# A helical minibinder against a GerMN domain, mutant by mutant

A lone proline, following a run of loop rich in glycine, was the landmark of this binding site. The target was a GerMN domain-containing protein from Micrococcaceae, possibly just one domain of it, and the site also took in a patch of strand and a second loop.

Target sequence: MATSASVTLFFIAEGDAGTSGPAVGCGDSAISVTSQTVTYTDPVEGALRTLLANHAAHIGQSGLRNALADARLIVDSVDRSGTTITAHLSGTLSLAGECDIPRVEQQLLLTAQQAAGTTVAITINGKTLTEALSLK

Starting binder, 74 residues: SKEDKWIFSAFNKLRKAVERFFRRALKKGKISKKKFKRLMRKVKRITKKLKKEYKDPEIRQKIFAQLYQLFAEV

The predicted pose of the binder on its target:
């Protein structure tokens, strides 16, 4: 059954040390933004697809940073069979620097978890999110 | 407190950026004078809410998100 609704996406406010939203590692905050109406069958898939489709480096005139702007990731599946919901992504990830590691991590996790209402694990190309974001 | 100062500094920086954006939109004719006044009243309401509620981190974060969302109204 398809749903048409807005989803909540997270982007980055640089440099305010968690003052305006959940703290993100390099002294930043995550800021929620409401999308336009989108269509989805799974809310986690819908939220992540909407986030990943945004390739703008900054969100309009707000200046919020999108650390996923250069990523080319798709949502392959959302597995709800276990005790933890797991979203499986594939594609390419481009990190401009070390501070983009926590930014990408939190944009993905907060967006998925807001949609699920609970913890969501994420894999990229079969690797855990932590492994996929490693610069090794 | 020092944390209080940082909260209001961050909020005022954002508020001023939003107000500048609305003034530019008015000057360029992208919004009417009536819409500009309505948007500025929203900024004032959000500001009053922050001054009242800023100590609760969950409420504070929603207030900042509301202010960021105003950019989308133009």
């Amino acid at each position: 059954m398809a749903t048409s609704a807005s989803v909540t996406l997270f982007f980055i406010a640089e440099g305010d040390a968690g003052t305006s939203g959940p703290a993100v590692g390099c002294g930043d905050s995550a800021i929620s933004v409401t999308s336009q109406t989108v269509t989805y069958t799974d809310p986690v898939e819908g939220a992540l697809r909407t986030l990943l489709a945004n390739h703008a480096a900054h969100i309009g005139q707000s200046g919020l940073r999108n650390a996923l702007a250069d990523a080319r990731l798709i949502v392959d599946s959302v597995d709800r069979s276990g005790t933890t919901i797991t979203a499986h992504l594939s594609g390419t990830l481009s990190l401009a620097g070390e501070c983009d590691i926590p930014r990408v991590e939190q944009q993905l996790l907060l967006t998925a978890q807001q949609a699920a209402g609970t913890t969501v694990a994420i894999t990229i190309n079969g690797k855990t999110l932590t492994e996929a974001l490693s610069l090794k | 407190s020092k944390e209080d100062k940082w909260i209001f500094s961050a909020f005022n920086k954002l508020r001023k950026a939003v107000e500048r954006f609305f003034r530019r939109a008015l000057k360029k004719g992208k919004i009417s004078k009536k819409k500009f006044k309505r948007l500025m009243r929203k900024v004032k309401r959000i500001t009053k809410k922050l001054k009242k509620e800023y100590k609760d981190p969950e409420i504070r974060q929603k207030i900042f998100a509301q202010l960021y969302q105003l950019f989308a109204e133009v």

Every structure and outcome here was inferred from computational prediction, not measured.

The starting binder leaned mainly on its third helix. Along the target's glycine-rich loop, binder R60 hydrogen-bonded to the backbone of T19, binder Q61 lay against S20, G21 and P22, and binder F64 met S20. Further along, binder Y68 reached target I31, S62 and L64, and binder F71 covered target Q61 and S62 in the second loop. Binder F21, from the first helix, also touched target Q61.

Substitutions always refer to the binder. Each mutant was made from the template, meaning the best design up to that point, and compared with it.

## 1. F64L

Leucine replaced the third-helix phenylalanine that rested on target S20. The modelled interface deteriorated sharply, and the binder could no longer be placed with confidence. Leucine is also hydrophobic, so the ring's flat face or longer reach probably mattered.

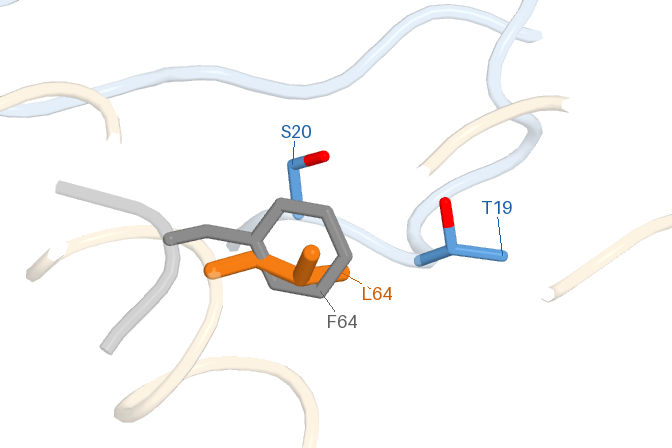
F64L beside target T19 and S20, with the old side chain in gray, the new one in orange and target residues in blue. These views use one predicted model apiece and draw its polar contacts as dashes; some don't hold up in repeat predictions, and the text doesn't count them.

## 2. F64S

The same ring over target S20 was exchanged for a small, polar serine. This mutant ranked far worse and had no reliable binding mode. A hydroxyl could in principle pair with the loop, but it apparently could not make up for the lost surface.

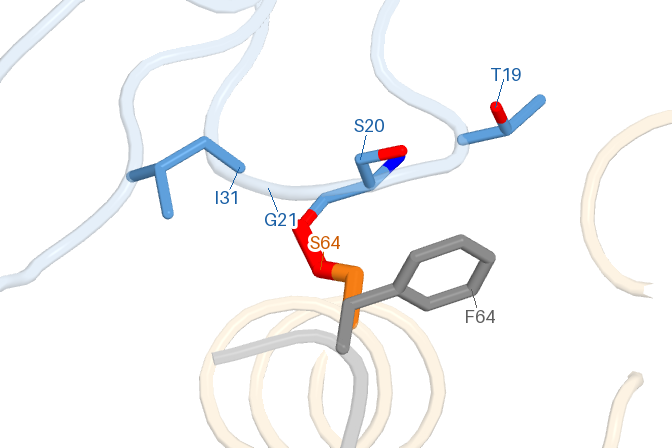
F64S with target T19, S20, G21 and I31.

## 3. Q61H, F64Y and Y68K

Three third-helix residues changed together: Q61, which lay along target S20 to P22; F64, on target S20; and Y68, against target I31, S62 and L64. The combination was predicted to destabilize the complex greatly. No dependable pose emerged. A lysine charge beside two aliphatic target side chains was a plausible liability, but the three effects could not be separated.

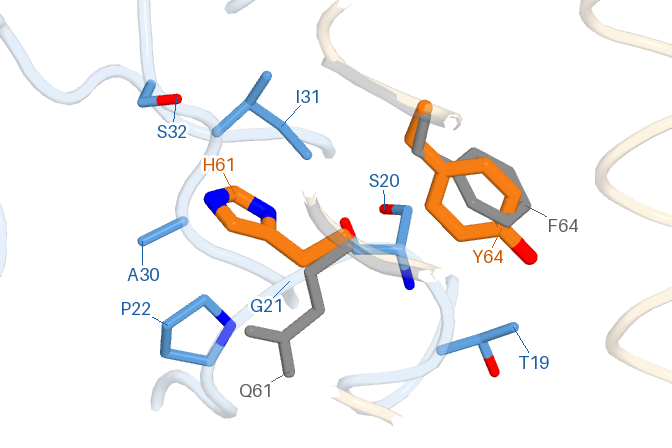
Q61H and F64Y, laid onto the template's pose, with target T19 to P22 and A30 to S32.

## 4. F71Q

Near the end of the third helix, F71 covered target Q61 and S62, and here it became glutamine. The mutant ranked far below the template, with its position on the target uncertain. Although both target residues are polar, they seemed better served by a broad ring than by a flexible amide.

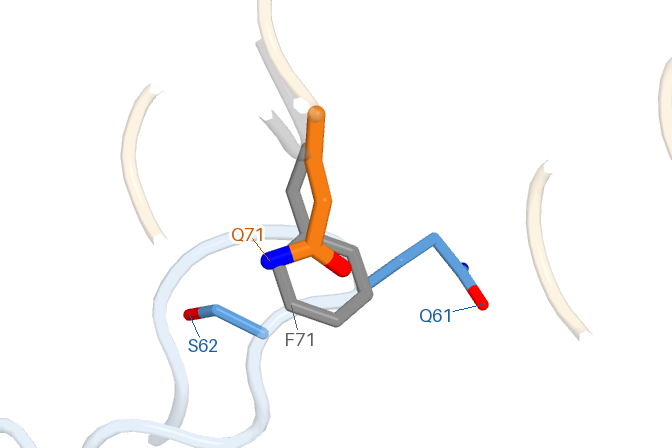
F71Q, superimposed on the template's pose, beside target Q61 and S62.

## 5. F71L

Leucine was next put in place of the ring on target Q61 and S62. The modelled interface deteriorated severely, leaving no trustworthy contacts to inspect. Hydrophobic character alone appeared insufficient at this position.

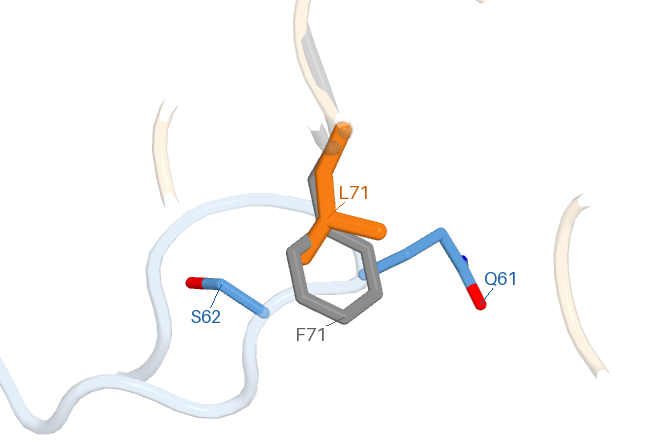
F71L, laid onto the template's pose, with target Q61 and S62.

## 6. Q69H

Binder Q69, on the third helix, only grazed target strand residues V33 and T34. With histidine there, the design ranked worse, though the drop was smaller than the preceding ones. The pose was no longer well defined. A rigid ring may have fitted awkwardly beside the strand, but such a faint original contact explained little.

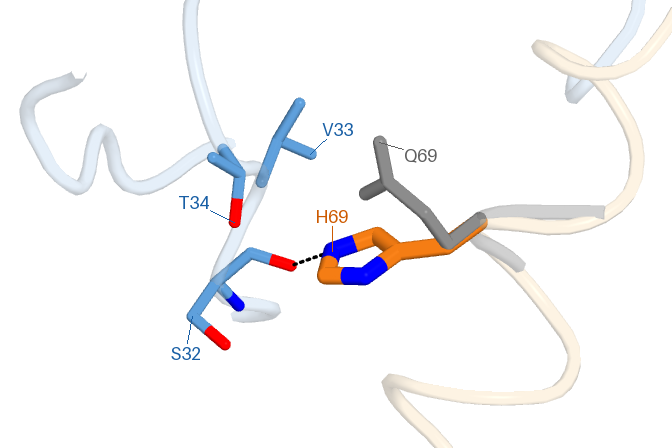
Q69H next to target S32, V33 and T34.

## 7. F71Y

This substitution added a hydroxyl to the ring lying on target Q61 and S62. The ranking was essentially unchanged, and the starting design remained the template. Tyrosine covered the same two residues. Set beside glutamine and leucine, it suggested that the aromatic ring was the useful feature, with room to spare at its tip.

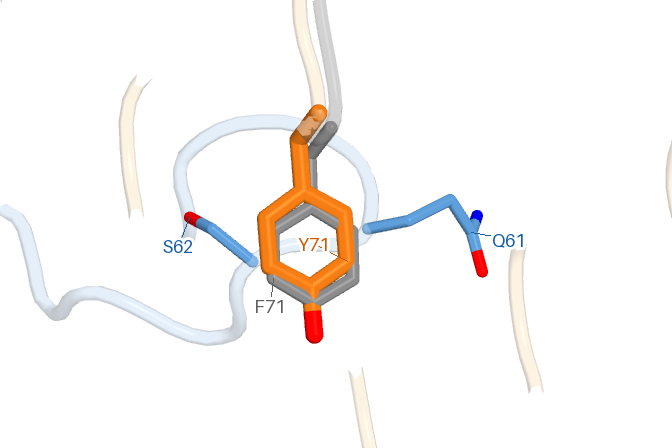
F71Y against target Q61 and S62.

## 8. A10V

On the first helix, A10 just brushed target T19 and was replaced with valine. The modelled interface improved greatly, and this mutant became the template. V10 packed against target D16 and T19. Other binder residues engaged too: W6 gained a hydrogen bond and packing with T19, and F64 now reached that threonine as well. The two extra methyl groups probably filled a gap and helped seat the loop against both helices.

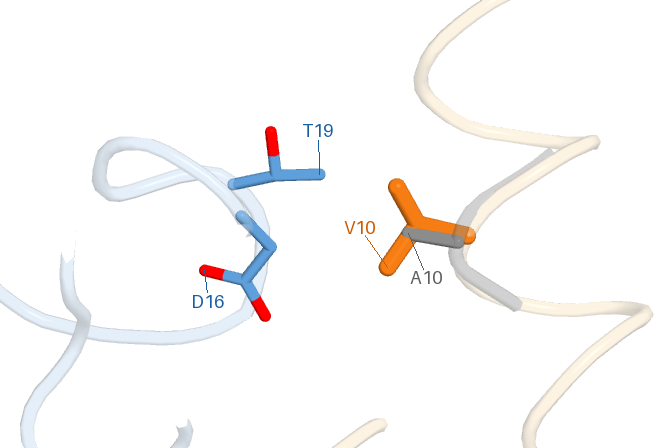
A10V with target D16 and T19.

## 9. F71L

Leucine again replaced the phenylalanine over target Q61 and S62, now with V10 present. The result ranked far worse. This time there was a pose to read: L71 retained target S62 but lost target Q61, and binder W6 no longer packed against target T19. The shorter side chain apparently could not span the second loop, and the disturbance may have spread across the interface.

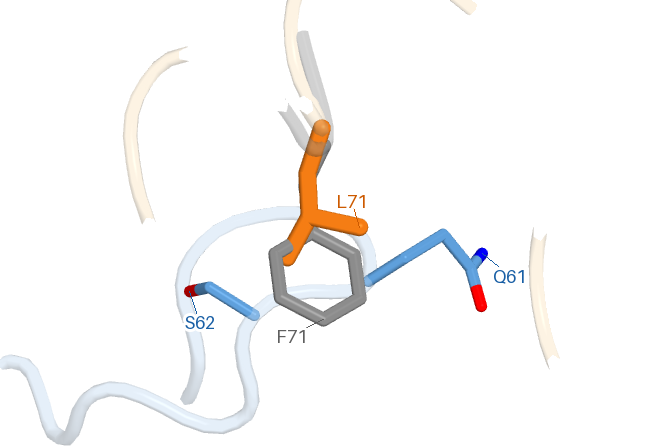
F71L in the V10 background, beside target Q61 and S62.

## 10. Y68M

Binder Y68 bridged target I31 in the strand and S62 and L64 in the second loop. Exchanging it for methionine was predicted to destabilize the complex severely. The binder had no convincing placement, perhaps because a slim, flexible chain could not fill that junction as a rigid ring had.

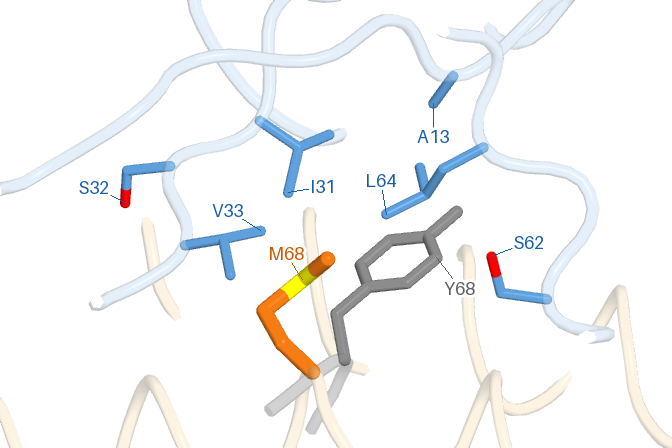
Y68M among target A13, I31, S32, V33, S62 and L64.

## 11. I7S

Serine took the place of I7, which sat about a helical turn from V10 and pressed on target T19. The modelled interface deteriorated steeply. S7 made only glancing contact with the threonine, supporting the idea that T19 needed substantial nonpolar cover from the first helix.

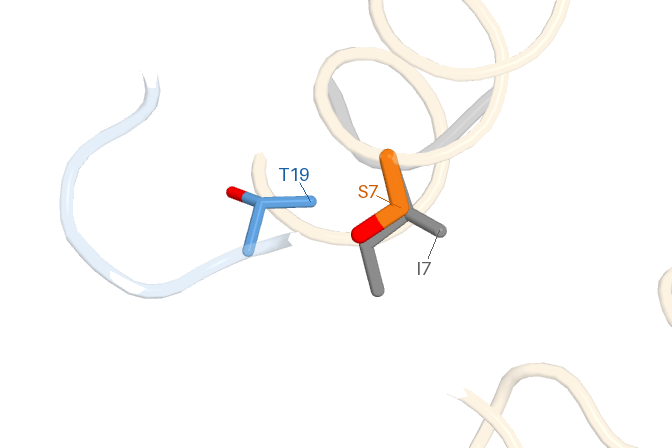
I7S beside target T19.

## 12. Q61H

Binder Q61, lying along target S20, G21 and P22, was now changed to histidine on its own. The mutant ranked better and was carried forward as the template. H61 kept all that packing and added hydrogen bonds to the backbone of target G18 and G21. Glycine leaves its backbone accessible, which probably suited a ring able both to pack and to hydrogen-bond. In hindsight, histidine was an unlikely culprit in the third mutant, although that design also lacked V10.

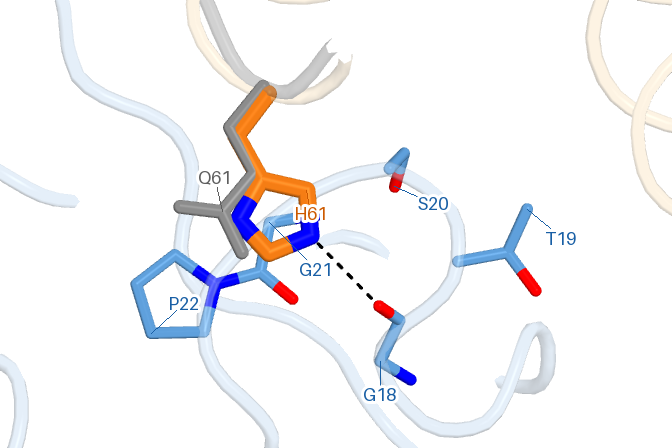
Q61H along target G18, T19, S20, G21 and P22.

## 13. Y68Q

The tyrosine contacting target I31, S62 and L64 became glutamine. A large deterioration of the modelled interface followed, and the docking was uncertain. Glutamine can hydrogen-bond, but it presumably offered too little nonpolar surface to the target's isoleucine and leucine.

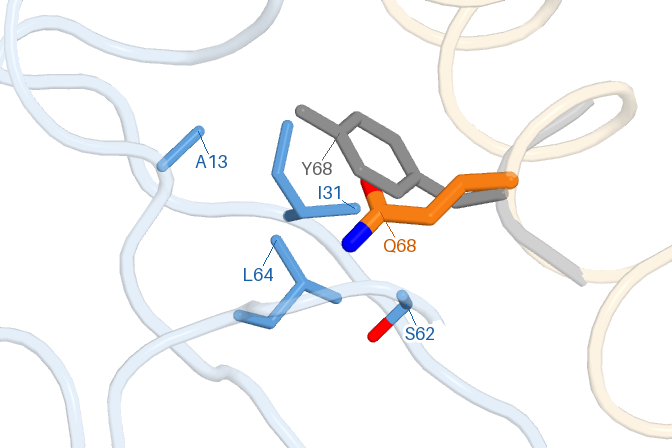
Y68Q, overlaid on the template's pose, with target A13, I31, S62 and L64.

## 14. F21Y, Y68F and F71M

This mutant altered three aromatics: F21 on target Q61, Y68 on target I31, S62 and L64, and F71 on target Q61 and S62. It ranked far worse and gave no credible arrangement of the two chains. Losing the ring at position 71 was a reasonable suspect, given the earlier mutants. Still, the hydroxyl added at 21 and the one removed at 68 were never tested alone, and either could have contributed.

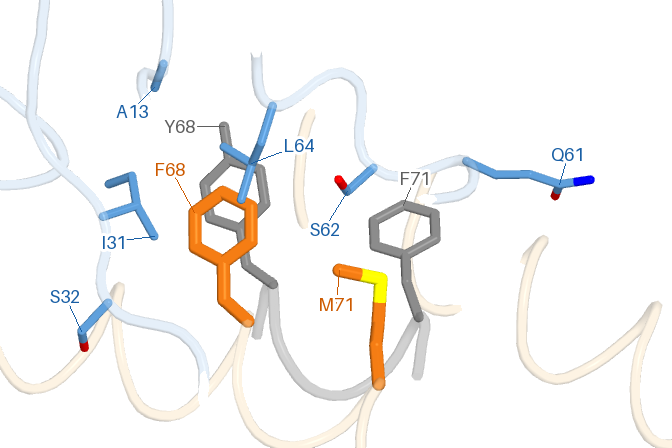
Y68F and F71M with target A13, I31, S32, Q61, S62 and L64.

## 15. A17R, K28Q and A72L

None of these three residues, A17 and K28 on the first helix and A72 on the third, had a consistent contact with the target. Together the substitutions were predicted to stabilize the complex, and all three entered the template.

R17 hydrogen-bonded to the backbone of target S62, L72 packed against target I59, and Q28 found no regular partner. Binder Y68 also gained target A13, while F64 lost its packing with target T19. The longer side chains at 17 and 72 seemed to extend the interface around the second loop, but this mutant alone could not apportion the credit.

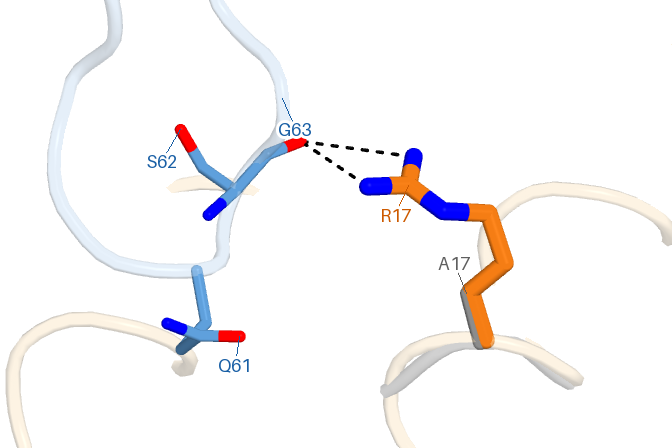
A17R near target Q61, S62 and G63.

## 16. Q69T

In the current template, Q69 packed against target T34 and hydrogen-bonded to its backbone. Substituting threonine left the ranking about level, and glutamine was retained. T69 had no persistent target contact, so the interactions with T34 probably contributed little. The earlier cost of histidine was therefore more likely due to the ring it introduced than to the glutamine it removed, though the templates differed.

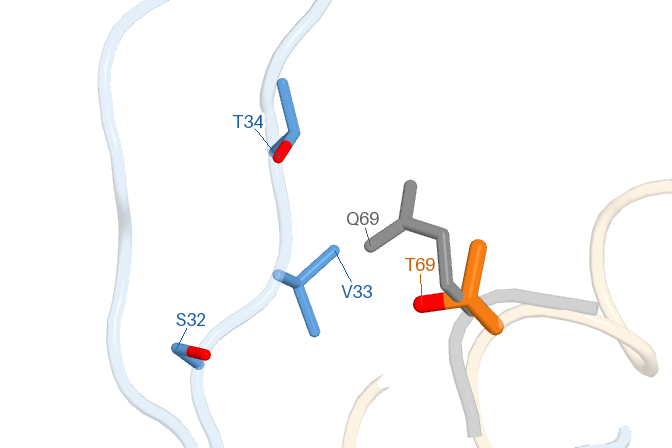
Q69T alongside target S32, V33 and T34.

## 17. R17S

Serine replaced the arginine that reached the backbone of target S62. The modelled interface neither improved nor deteriorated appreciably, and the template kept R17. S17 made no lasting contact, so that hydrogen bond appeared dispensable. This pointed toward A72L as the source of the fifteenth mutant's gain, although it was never separated from K28Q.

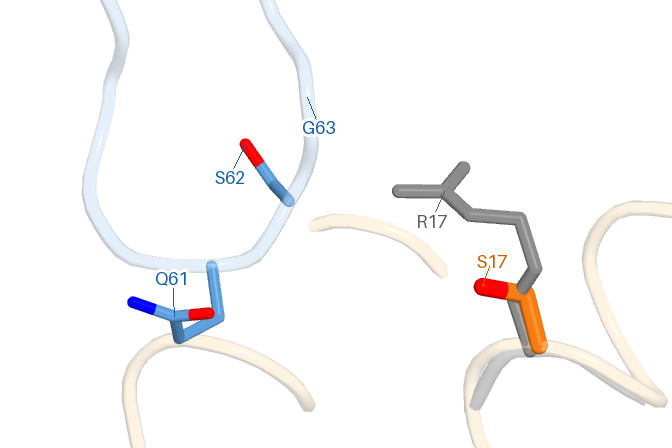
R17S with target Q61, S62 and G63.

## The resulting design and the target's preferences

The best design overall was the fifteenth mutant, carrying A10V, A17R, K28Q, Q61H and A72L. It ranked far better than the start, and its interface was predicted with confidence.

Final sequence: SKEDKWIFSVFNKLRKRVERFFRRALKQGKISKKKFKRLMRKVKRITKKLKKEYKDPEIRHKIFAQLYQLFLEV

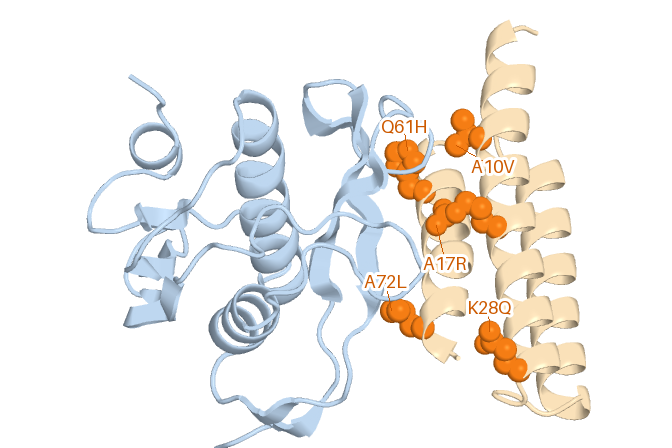
The whole final complex, with the target in pale blue, the binder in pale orange and side chains that differ from the start as orange spheres.

At the target's glycine-rich loop, the predictions favored nonpolar cover around T19, supplied by binder I7 and V10 with W6 alongside. They also preferred histidine at binder position 61, where it lay against target P22 and bonded to the loop backbone. Binder R60 and F21 touched the target in both the starting and final designs, but neither was tested alone.

Along the third helix, the predictions favored three aromatics: phenylalanine at 64 against target S20, tyrosine at 68 against target A13, I31 and L64, and phenylalanine or tyrosine at 71 across target Q61 and S62. Leucine at 72, reaching target I59, was probably helpful. Positions 17 and 69 accepted small polar residues despite losing hydrogen bonds, so a visible contact did not always carry weight.

The choices to avoid, on these predictions, were small side chains at binder positions 7 and 10, histidine at 69, and aliphatic or nonaromatic polar replacements for the rings at 64, 68 and 71.